The target was the CoA-binding protein of Pseudomonas aeruginosa.

Target sequence: MSANHSQQLIDAPRFASLTPLIEPRSVAVIGASSDPTRIGGRPIAYMLRHGYAGQILPVNPNRAEIQGLPAFASVAELPQAPDVAIVAVPAPQVLETVRALGRQGARSAIVFSSGFSEVGEAGAAMQDAVVAAAREYGMRLLGPSAL

Starting minibinder sequence: QKYFKLYFDDNPNFKKLEKAFEKAVEKRQKEKGKELSDEEIMMLFIELLPFLWAHGGDKILKNYNEKEKEKFVDKFMKSL

In silico complex, binder last:
């Protein structure tokens, strides 16, 4: 099923047609950190702690390794489109990160950036642009409700 | 969509996850004796997703049963 269709009938085997957000085979973390107390580090630490069986794909331009995992320098260098991308970069980088994920073919993005609501009108415009970019690429998007 | 919004998809299984997360927030607030900040809520969700992916998304999404959701939430909170 393509995310570009305006309306879709669910036509899938039992347990097979769930969104990639719920049962991803791969998870990229953009803005990955070796510090498990940070937004970019905690999801990696917890996936390792809980024994997540899929691919964990840290992206950090400044590190070759994050928490014992090989890291990629950019979204463009990811070996394949991730099912889920956690966007843990600062707010000013979120829009271009979402666009890069769209170009790579990521199926969904989860945005954990602070500062959208704190930027007022500029933050609202940025959020609108992020939503528009995800729509353009047919990428599912999850973010905080109180933006 | 009390805490998070899923754009471009009205997925009933995500609504089940939202309800489970609401229970997790309530349990954490009871443990701390106060409401969680927005940052604490975000961190709890960041912790929930890896747990879901590793342990039991099928059980929440397949079985819409309040007892099973309570078991999932309890296991998650204990794992923290």
């Amino acid at each position: 099923m393509s995310a570009n269709h305006s309306q879709q009938l669910i036509d899938a085997p039992r347990f097979a047609s769930l969104t990639p957000l719920i049962e991803p085979r791969s998870v990229a973390v953009i803005g990955a950190s070796s510090d498990p107390t940070r937004i970019g580090g905690r999801p990696i630490a917890y996936m390792l702690r809980h024994g997540y069986a899929g691919q964990i794909l840290p992206v950090n331009p400044n590190r070759a390794e994050i928490q014992g995992l090989p890291a990629f320098a950019s979204v463009a260098e990811l070996p394949q489109a991730p099912d889920v991308a956690i966007v843990a970069v600062p707010a000013p980088q979120v829009l271009e990160t979402v666009r890069a994920l769209g170009r790579q073919g990521a199926r969904s993005a989860i945005v954990f950036s602070s500062g959208f609501s704190e930027v007022g009108e500029a933050g609202a415009a940025m959020q609108d642009a992020v939503v528009a970019a995800a729509r353009e690429y047919g990428m599912r998007l999850l973010g905080p409700s109180a933006l | 969509q009390k805490y998070f919004k899923l754009y471009f998809d009205d997925n009933p299984n995500f609504k089940k996850l939202e309800k489970a997360f609401e229970k997790a927030v309530e349990k954490r607030q009871k443990e701390k004796g106060k409401e969680l900040s927005d940052e604490e809520i975000m961190m709890l969700f960041i912790e929930l997703l890896p747990f879901l992916w590793a342990h039991g998304g099928d059980k929440i999404l397949k079985n819409y049963n309040e007892k099973e959701k309570e078991k999932f939430v309890d296991k998650f909170m204990k794992s923290l």

Every structure and outcome described here reflects a computed view of the interface, not an experimental measurement.

The first variant, K2->P, Y7->E and F8->G, was predicted to leave the complex about as stable as before, so the starting design remained the parent sequence. In the binder's N-terminal loop, E7 lost tyrosine's hydrogen bond to target Q127 but kept the backbone pairing with target L141. G8 gave up contact with target V131, A134 and R135, suggesting that the ring there was dispensable.

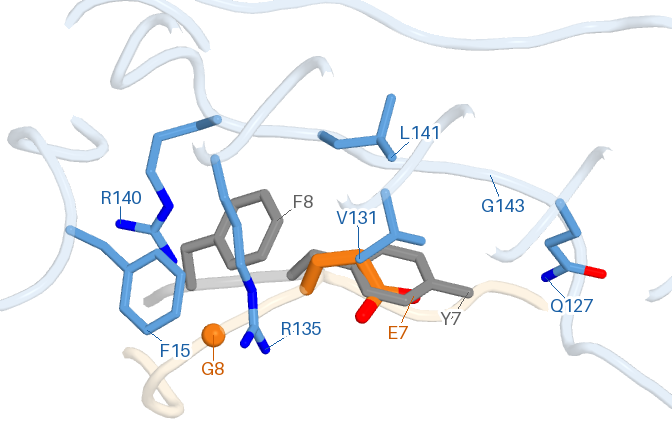
Y7->E and F8->G near target Q127, V131, R135 and L141, with old side chains in gray, new ones in orange and target residues in blue. Throughout, dashed lines are the polar contacts of just the one model drawn; the text follows the consensus of the predictions, so the two can differ.

N11->D, M42->Q and Y64->L together were predicted to stabilize the complex and were carried forward. On binder helix 2, Q42 still lay against target F112, while its amide added hydrogen bonds to the side chain and backbone of target S113. Loop residue D11 reached target L18, and position 64 stayed off the interface. No mutation could be credited alone.

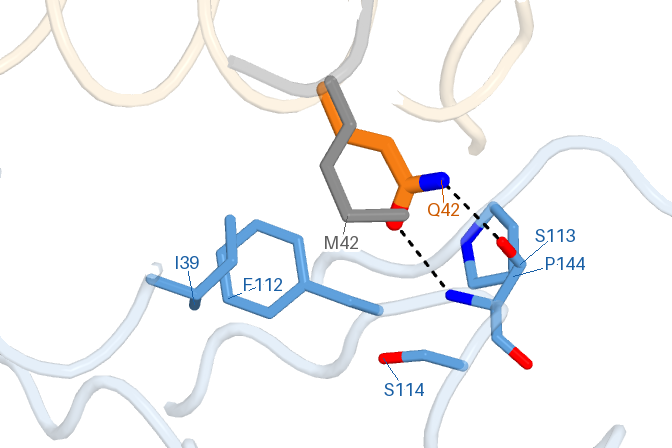
M42->Q beside target F112, S113 and S114.

Destabilization was predicted for K5->Q, W53->Y and L80->W. On helix 2, Y53 retained the hydrogen bond to the backbone of target L21, but the smaller ring no longer reached target M47 or V84. Q5 preserved the backbone pairing with target G143, and the terminal W80 spread from target Y46 onto R42 and R49. Either aromatic mutation could have contributed.

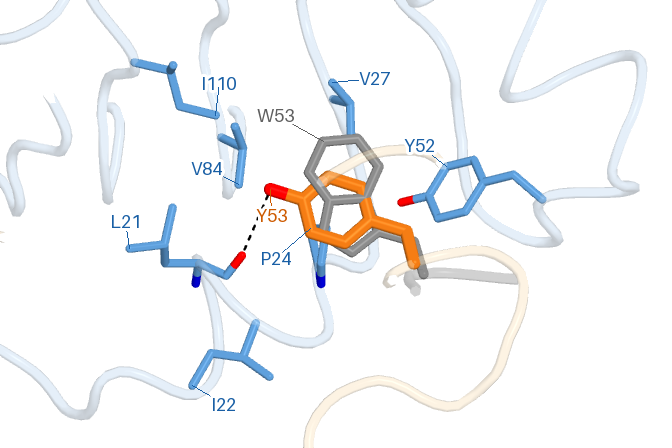
W53->Y among target L21, I22, V27, Y52 and V84.

Combining K2->G, E47->R and W53->N was predicted to destabilize the complex greatly. N53 lost the bond to target L21 and most of tryptophan's hydrophobic contacts, touching only target E23 and Y52. The charge reversal at binder position 47, also on helix 2, removed a salt bridge to target R42 and may have compounded that loss. Position 2 remained peripheral.

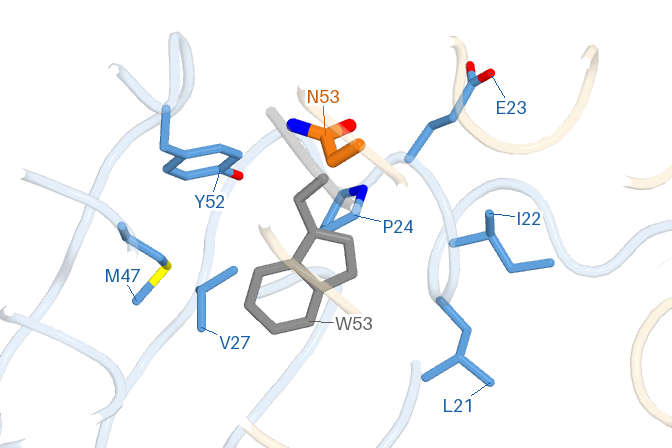
W53->N with target L21, E23, M47 and Y52.

For Y3->F, Y7->V and M43->N, the prediction was strong destabilization. V7 lost the hydrogen bond to target Q127 and, unlike the earlier glutamate, also lost target V131 and the backbone pairing with target L141. This may have loosened the loop, despite new contacts from F3 around target V111 and P144. On helix 2, N43 left target I39 and hydrogen-bonded to target R42.

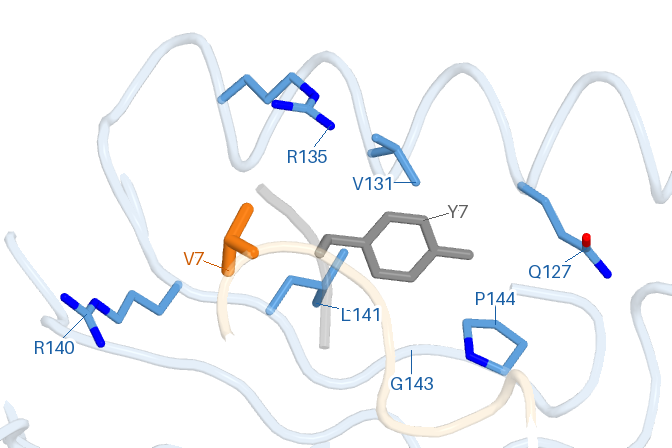
Y7->V near target Q127, V131 and L141.

The variant with F4->R, F51->V and D58->N was predicted to destabilize the complex sharply. Its local contacts did not explain this well: R4 gained a hydrogen bond to target S145, V51 still touched target H50, and N58 on helix 3 replaced a like-charge approach to target E23 with hydrogen bonds. Elsewhere, binder Q42 lost its bond to the side chain of target S113.

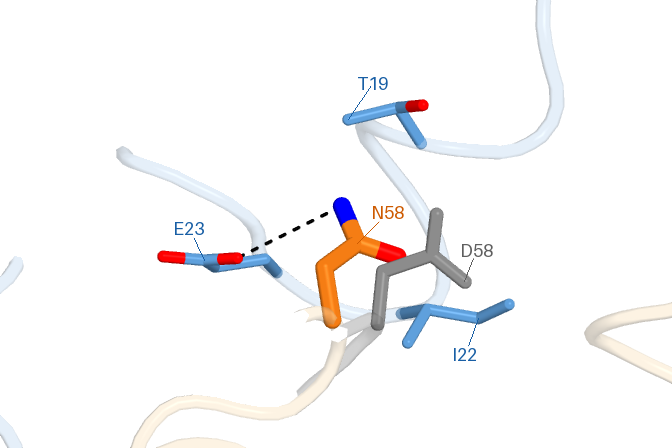
D58->N beside target T19, I22 and E23.

K5->R, Q42->S and M43->L were predicted to destabilize the complex. R5 maintained the backbone pairing with target G143, and L43 met target I39 and R42 as methionine had. The clearest difference was the short S42, which touched target F112 without bonding to S113, although that loss was not isolated as the cause.

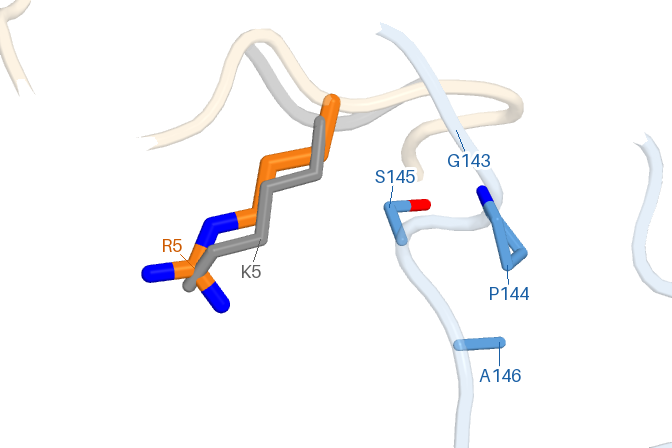
K5->R along target G143, P144 and S145.

Predicted stability changed little with F8->Q, I46->T and W53->G, and the parent sequence was retained. Q8 exchanged contacts around target V131 for a hydrogen bond to the backbone of target M139, while T46 lost target I39 and P43. G53 shed all of tryptophan's contacts but formed a backbone bond to target I22. The new bonds may have compensated; in any case, losing tryptophan could not by itself explain the earlier results at position 53.

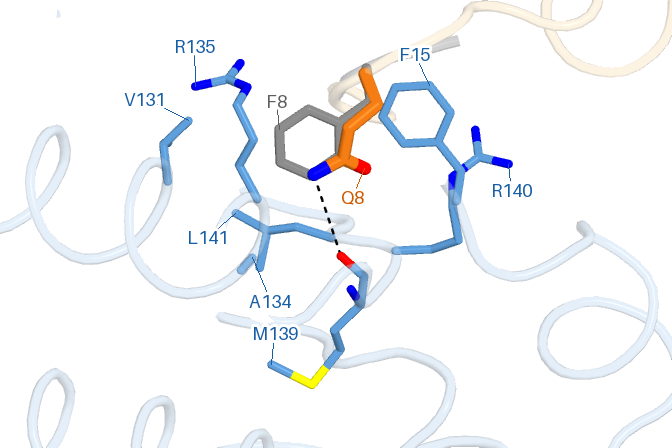
F8->Q near target F15, V131, R135 and M139.

With K2->E, F4->Y and Q42->R, the complex was predicted to be destabilized. R42 shifted to target S114, abandoning F112 and the hydrogen bonds to S113, so a long, charged side chain may have fitted this site poorly. Y4 gained contact with target F112 and E2 made a backbone hydrogen bond to target S145, without a net benefit.

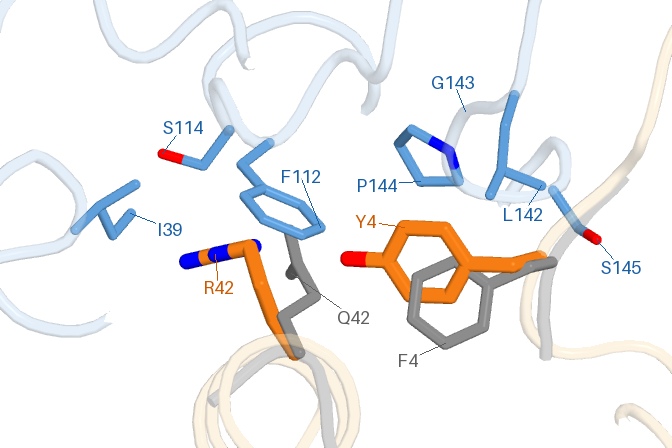
F4->Y and Q42->R around target F112, S114, G143 and P144.

A large destabilization was predicted for Y3->W, F4->L and L61->Q. The bulkier W3 lost the backbone pairing with target S145, and L4, like phenylalanine, only grazed the target. On helix 3, Q61 touched target E23 and put a polar amide against target I22 in place of leucine. Poorer hydrophobic matching was a possible cause, but the contacts did not account for the size of the effect.

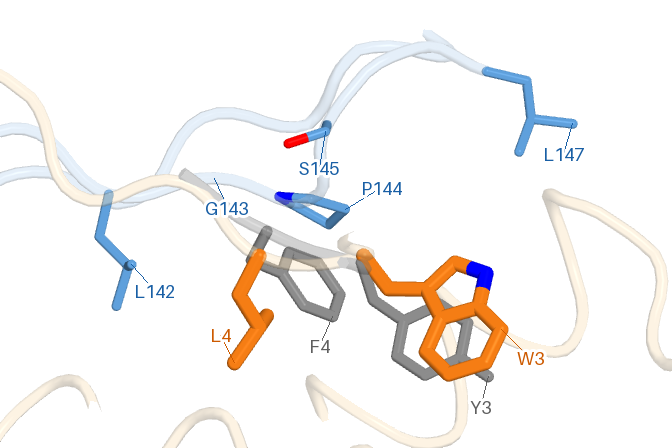
F4->L and Y3->W beside target G143, P144 and S145.

F4->M, F8->D and P50->I were predicted to stabilize the complex, and this variant became the parent sequence. The flexible M4 settled against target I110, F112, L142 and G143, a largely hydrophobic patch that phenylalanine had only skimmed. D8 traded nonpolar contacts for a salt bridge with target R135. I50 touched target P43, Y46 and M47 as proline had, but restoring a backbone NH may have steadied helix 2. Their separate shares were unknown.

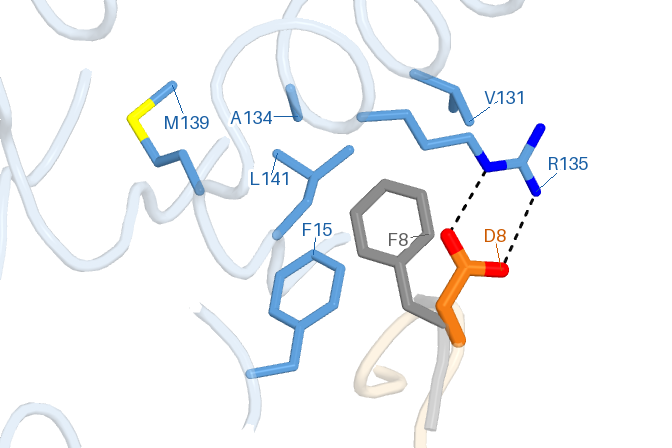
F8->D near target F15, V131 and R135.

Against this new parent sequence, K5->V, D11->Y and Q42->N were predicted to be roughly neutral and were not adopted. V5 kept the backbone pairing with target G143, and Y11 extended from target L18 to I22. N42 held target F112 but lost the bonds to S113, suggesting that these were either nonessential or offset by the added nonpolar contacts.

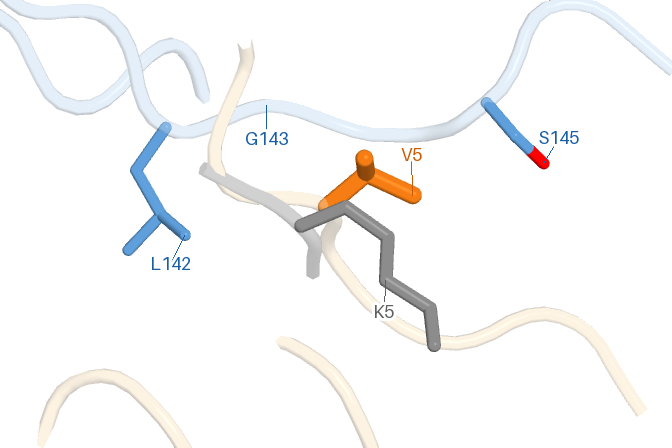
K5->V alongside target L142, G143 and S145.

The mutations M4->V, Y7->G and F76->L were predicted to destabilize the complex. The shorter V4 left the hydrophobic patch, making only a backbone bond to target G143. G7 lost all of tyrosine's interactions, including the pairing with target L141, and the neighboring D8 lost its salt bridge to target R135. Position 76 on helix 4 still only brushed target Y46, making the loop mutations the likelier cause.

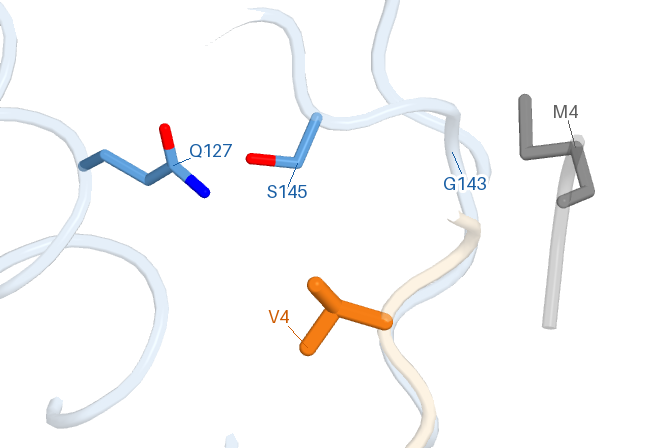
M4->V near target Q127, G143 and S145, with the old binder overlaid on the new pose.

D8->N, D38->E and E39->Y left predicted stability essentially unchanged and were set aside. N8 replaced the salt bridge to target R135 with a hydrogen bond, so a neutral polar partner appeared acceptable. Near the start of helix 2, E38 bonded to target S113 and Y39 rested against target I39, with no overall gain.

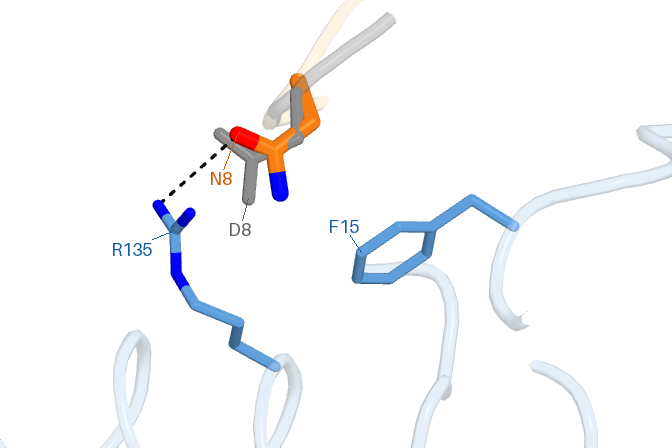
D8->N with target F15 and R135.

No appreciable change in stability was predicted for Y3->T, D9->N and M43->L, so the parent sequence stood. T3 gained backbone pairing with target S145, while N9 lost the salt bridge to target R140. L43 reproduced methionine's contacts with target I39, R42, P43 and F112, consistent with a conservative hydrophobic swap.

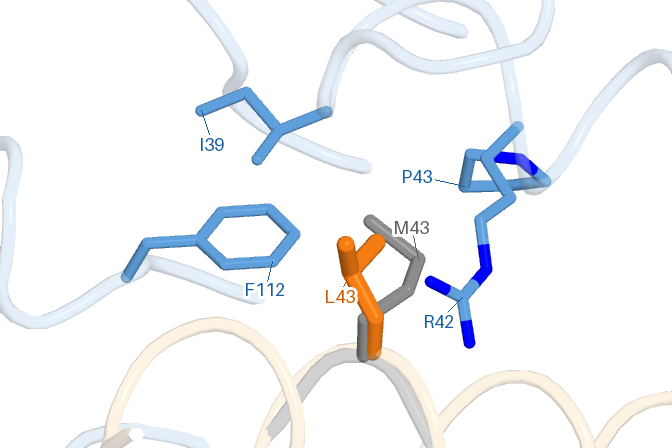
M43->L among target I39, R42, P43 and F112.

L44->N, E47->A and L61->Y were predicted neither to stabilize nor to destabilize the complex appreciably, and were not kept. A47 still touched target Y46 but lost the salt bridge to target R42, which therefore seemed expendable. Y61 maintained hydrophobic contact with target I22, and position 44 stayed at the margin.

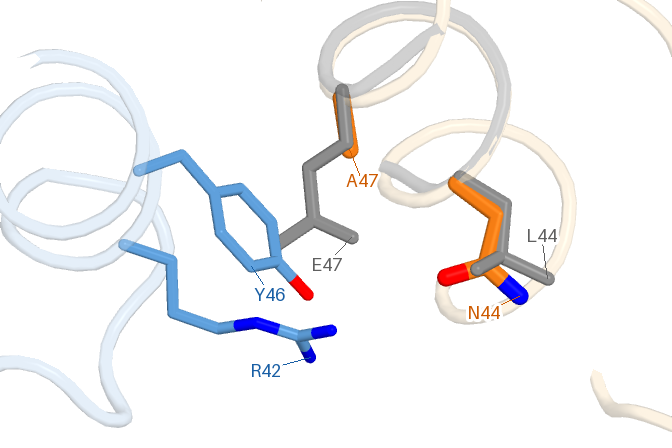
E47->A and L44->N beside target R42 and Y46.

The best design overall carried F4->M, F8->D, N11->D, M42->Q, P50->I and Y64->L. It was predicted to stabilize the complex relative to the start, with a confidently modelled interface.

Final sequence: QKYMKLYDDDDPNFKKLEKAFEKAVEKRQKEKGKELSDEEIQMLFIELLIFLWAHGGDKILKNLNEKEKEKFVDKFMKSL

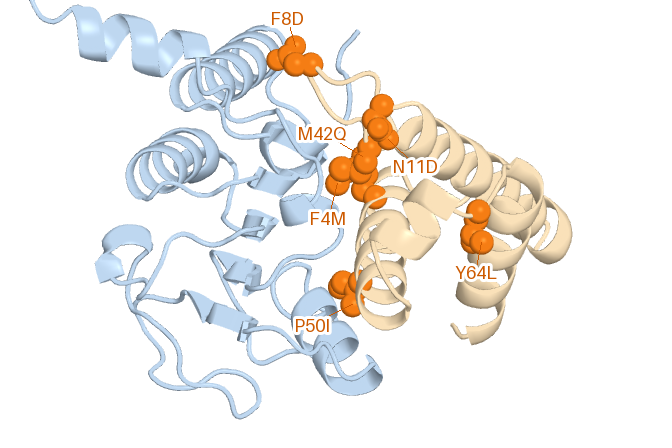
The final complex, with the target in pale blue, the binder in pale orange and side chains that differ from the start as orange spheres.

The predictions favored a binder whose N-terminal loop paired through the backbone of positions 5 and 7 with target G143 and L141. Tyrosine or glutamate at 7 preserved the L141 pairing, whereas valine and glycine lost it in destabilized variants. The preferred loop also had methionine at 4 against target I110, F112 and L142, and a polar partner at 8 for target R135.

On helix 2, the predictions favored an amide at 42 beside target F112 and S113, with hydrophobic residues at 43, 46 and 50 covering the surface around target F112, P43 and Y46. Binder W53 and a hydrophobic residue at 61 covered the region around target I22, although one combination tolerated both T46 and G53. Because mutations always came in groups, the choices to avoid remained provisional: arginine, tyrosine, leucine or valine at 4, serine or arginine at 42, arginine at 47, asparagine or tyrosine at 53, glutamine at 61, and anything at 7 that broke the backbone pairing.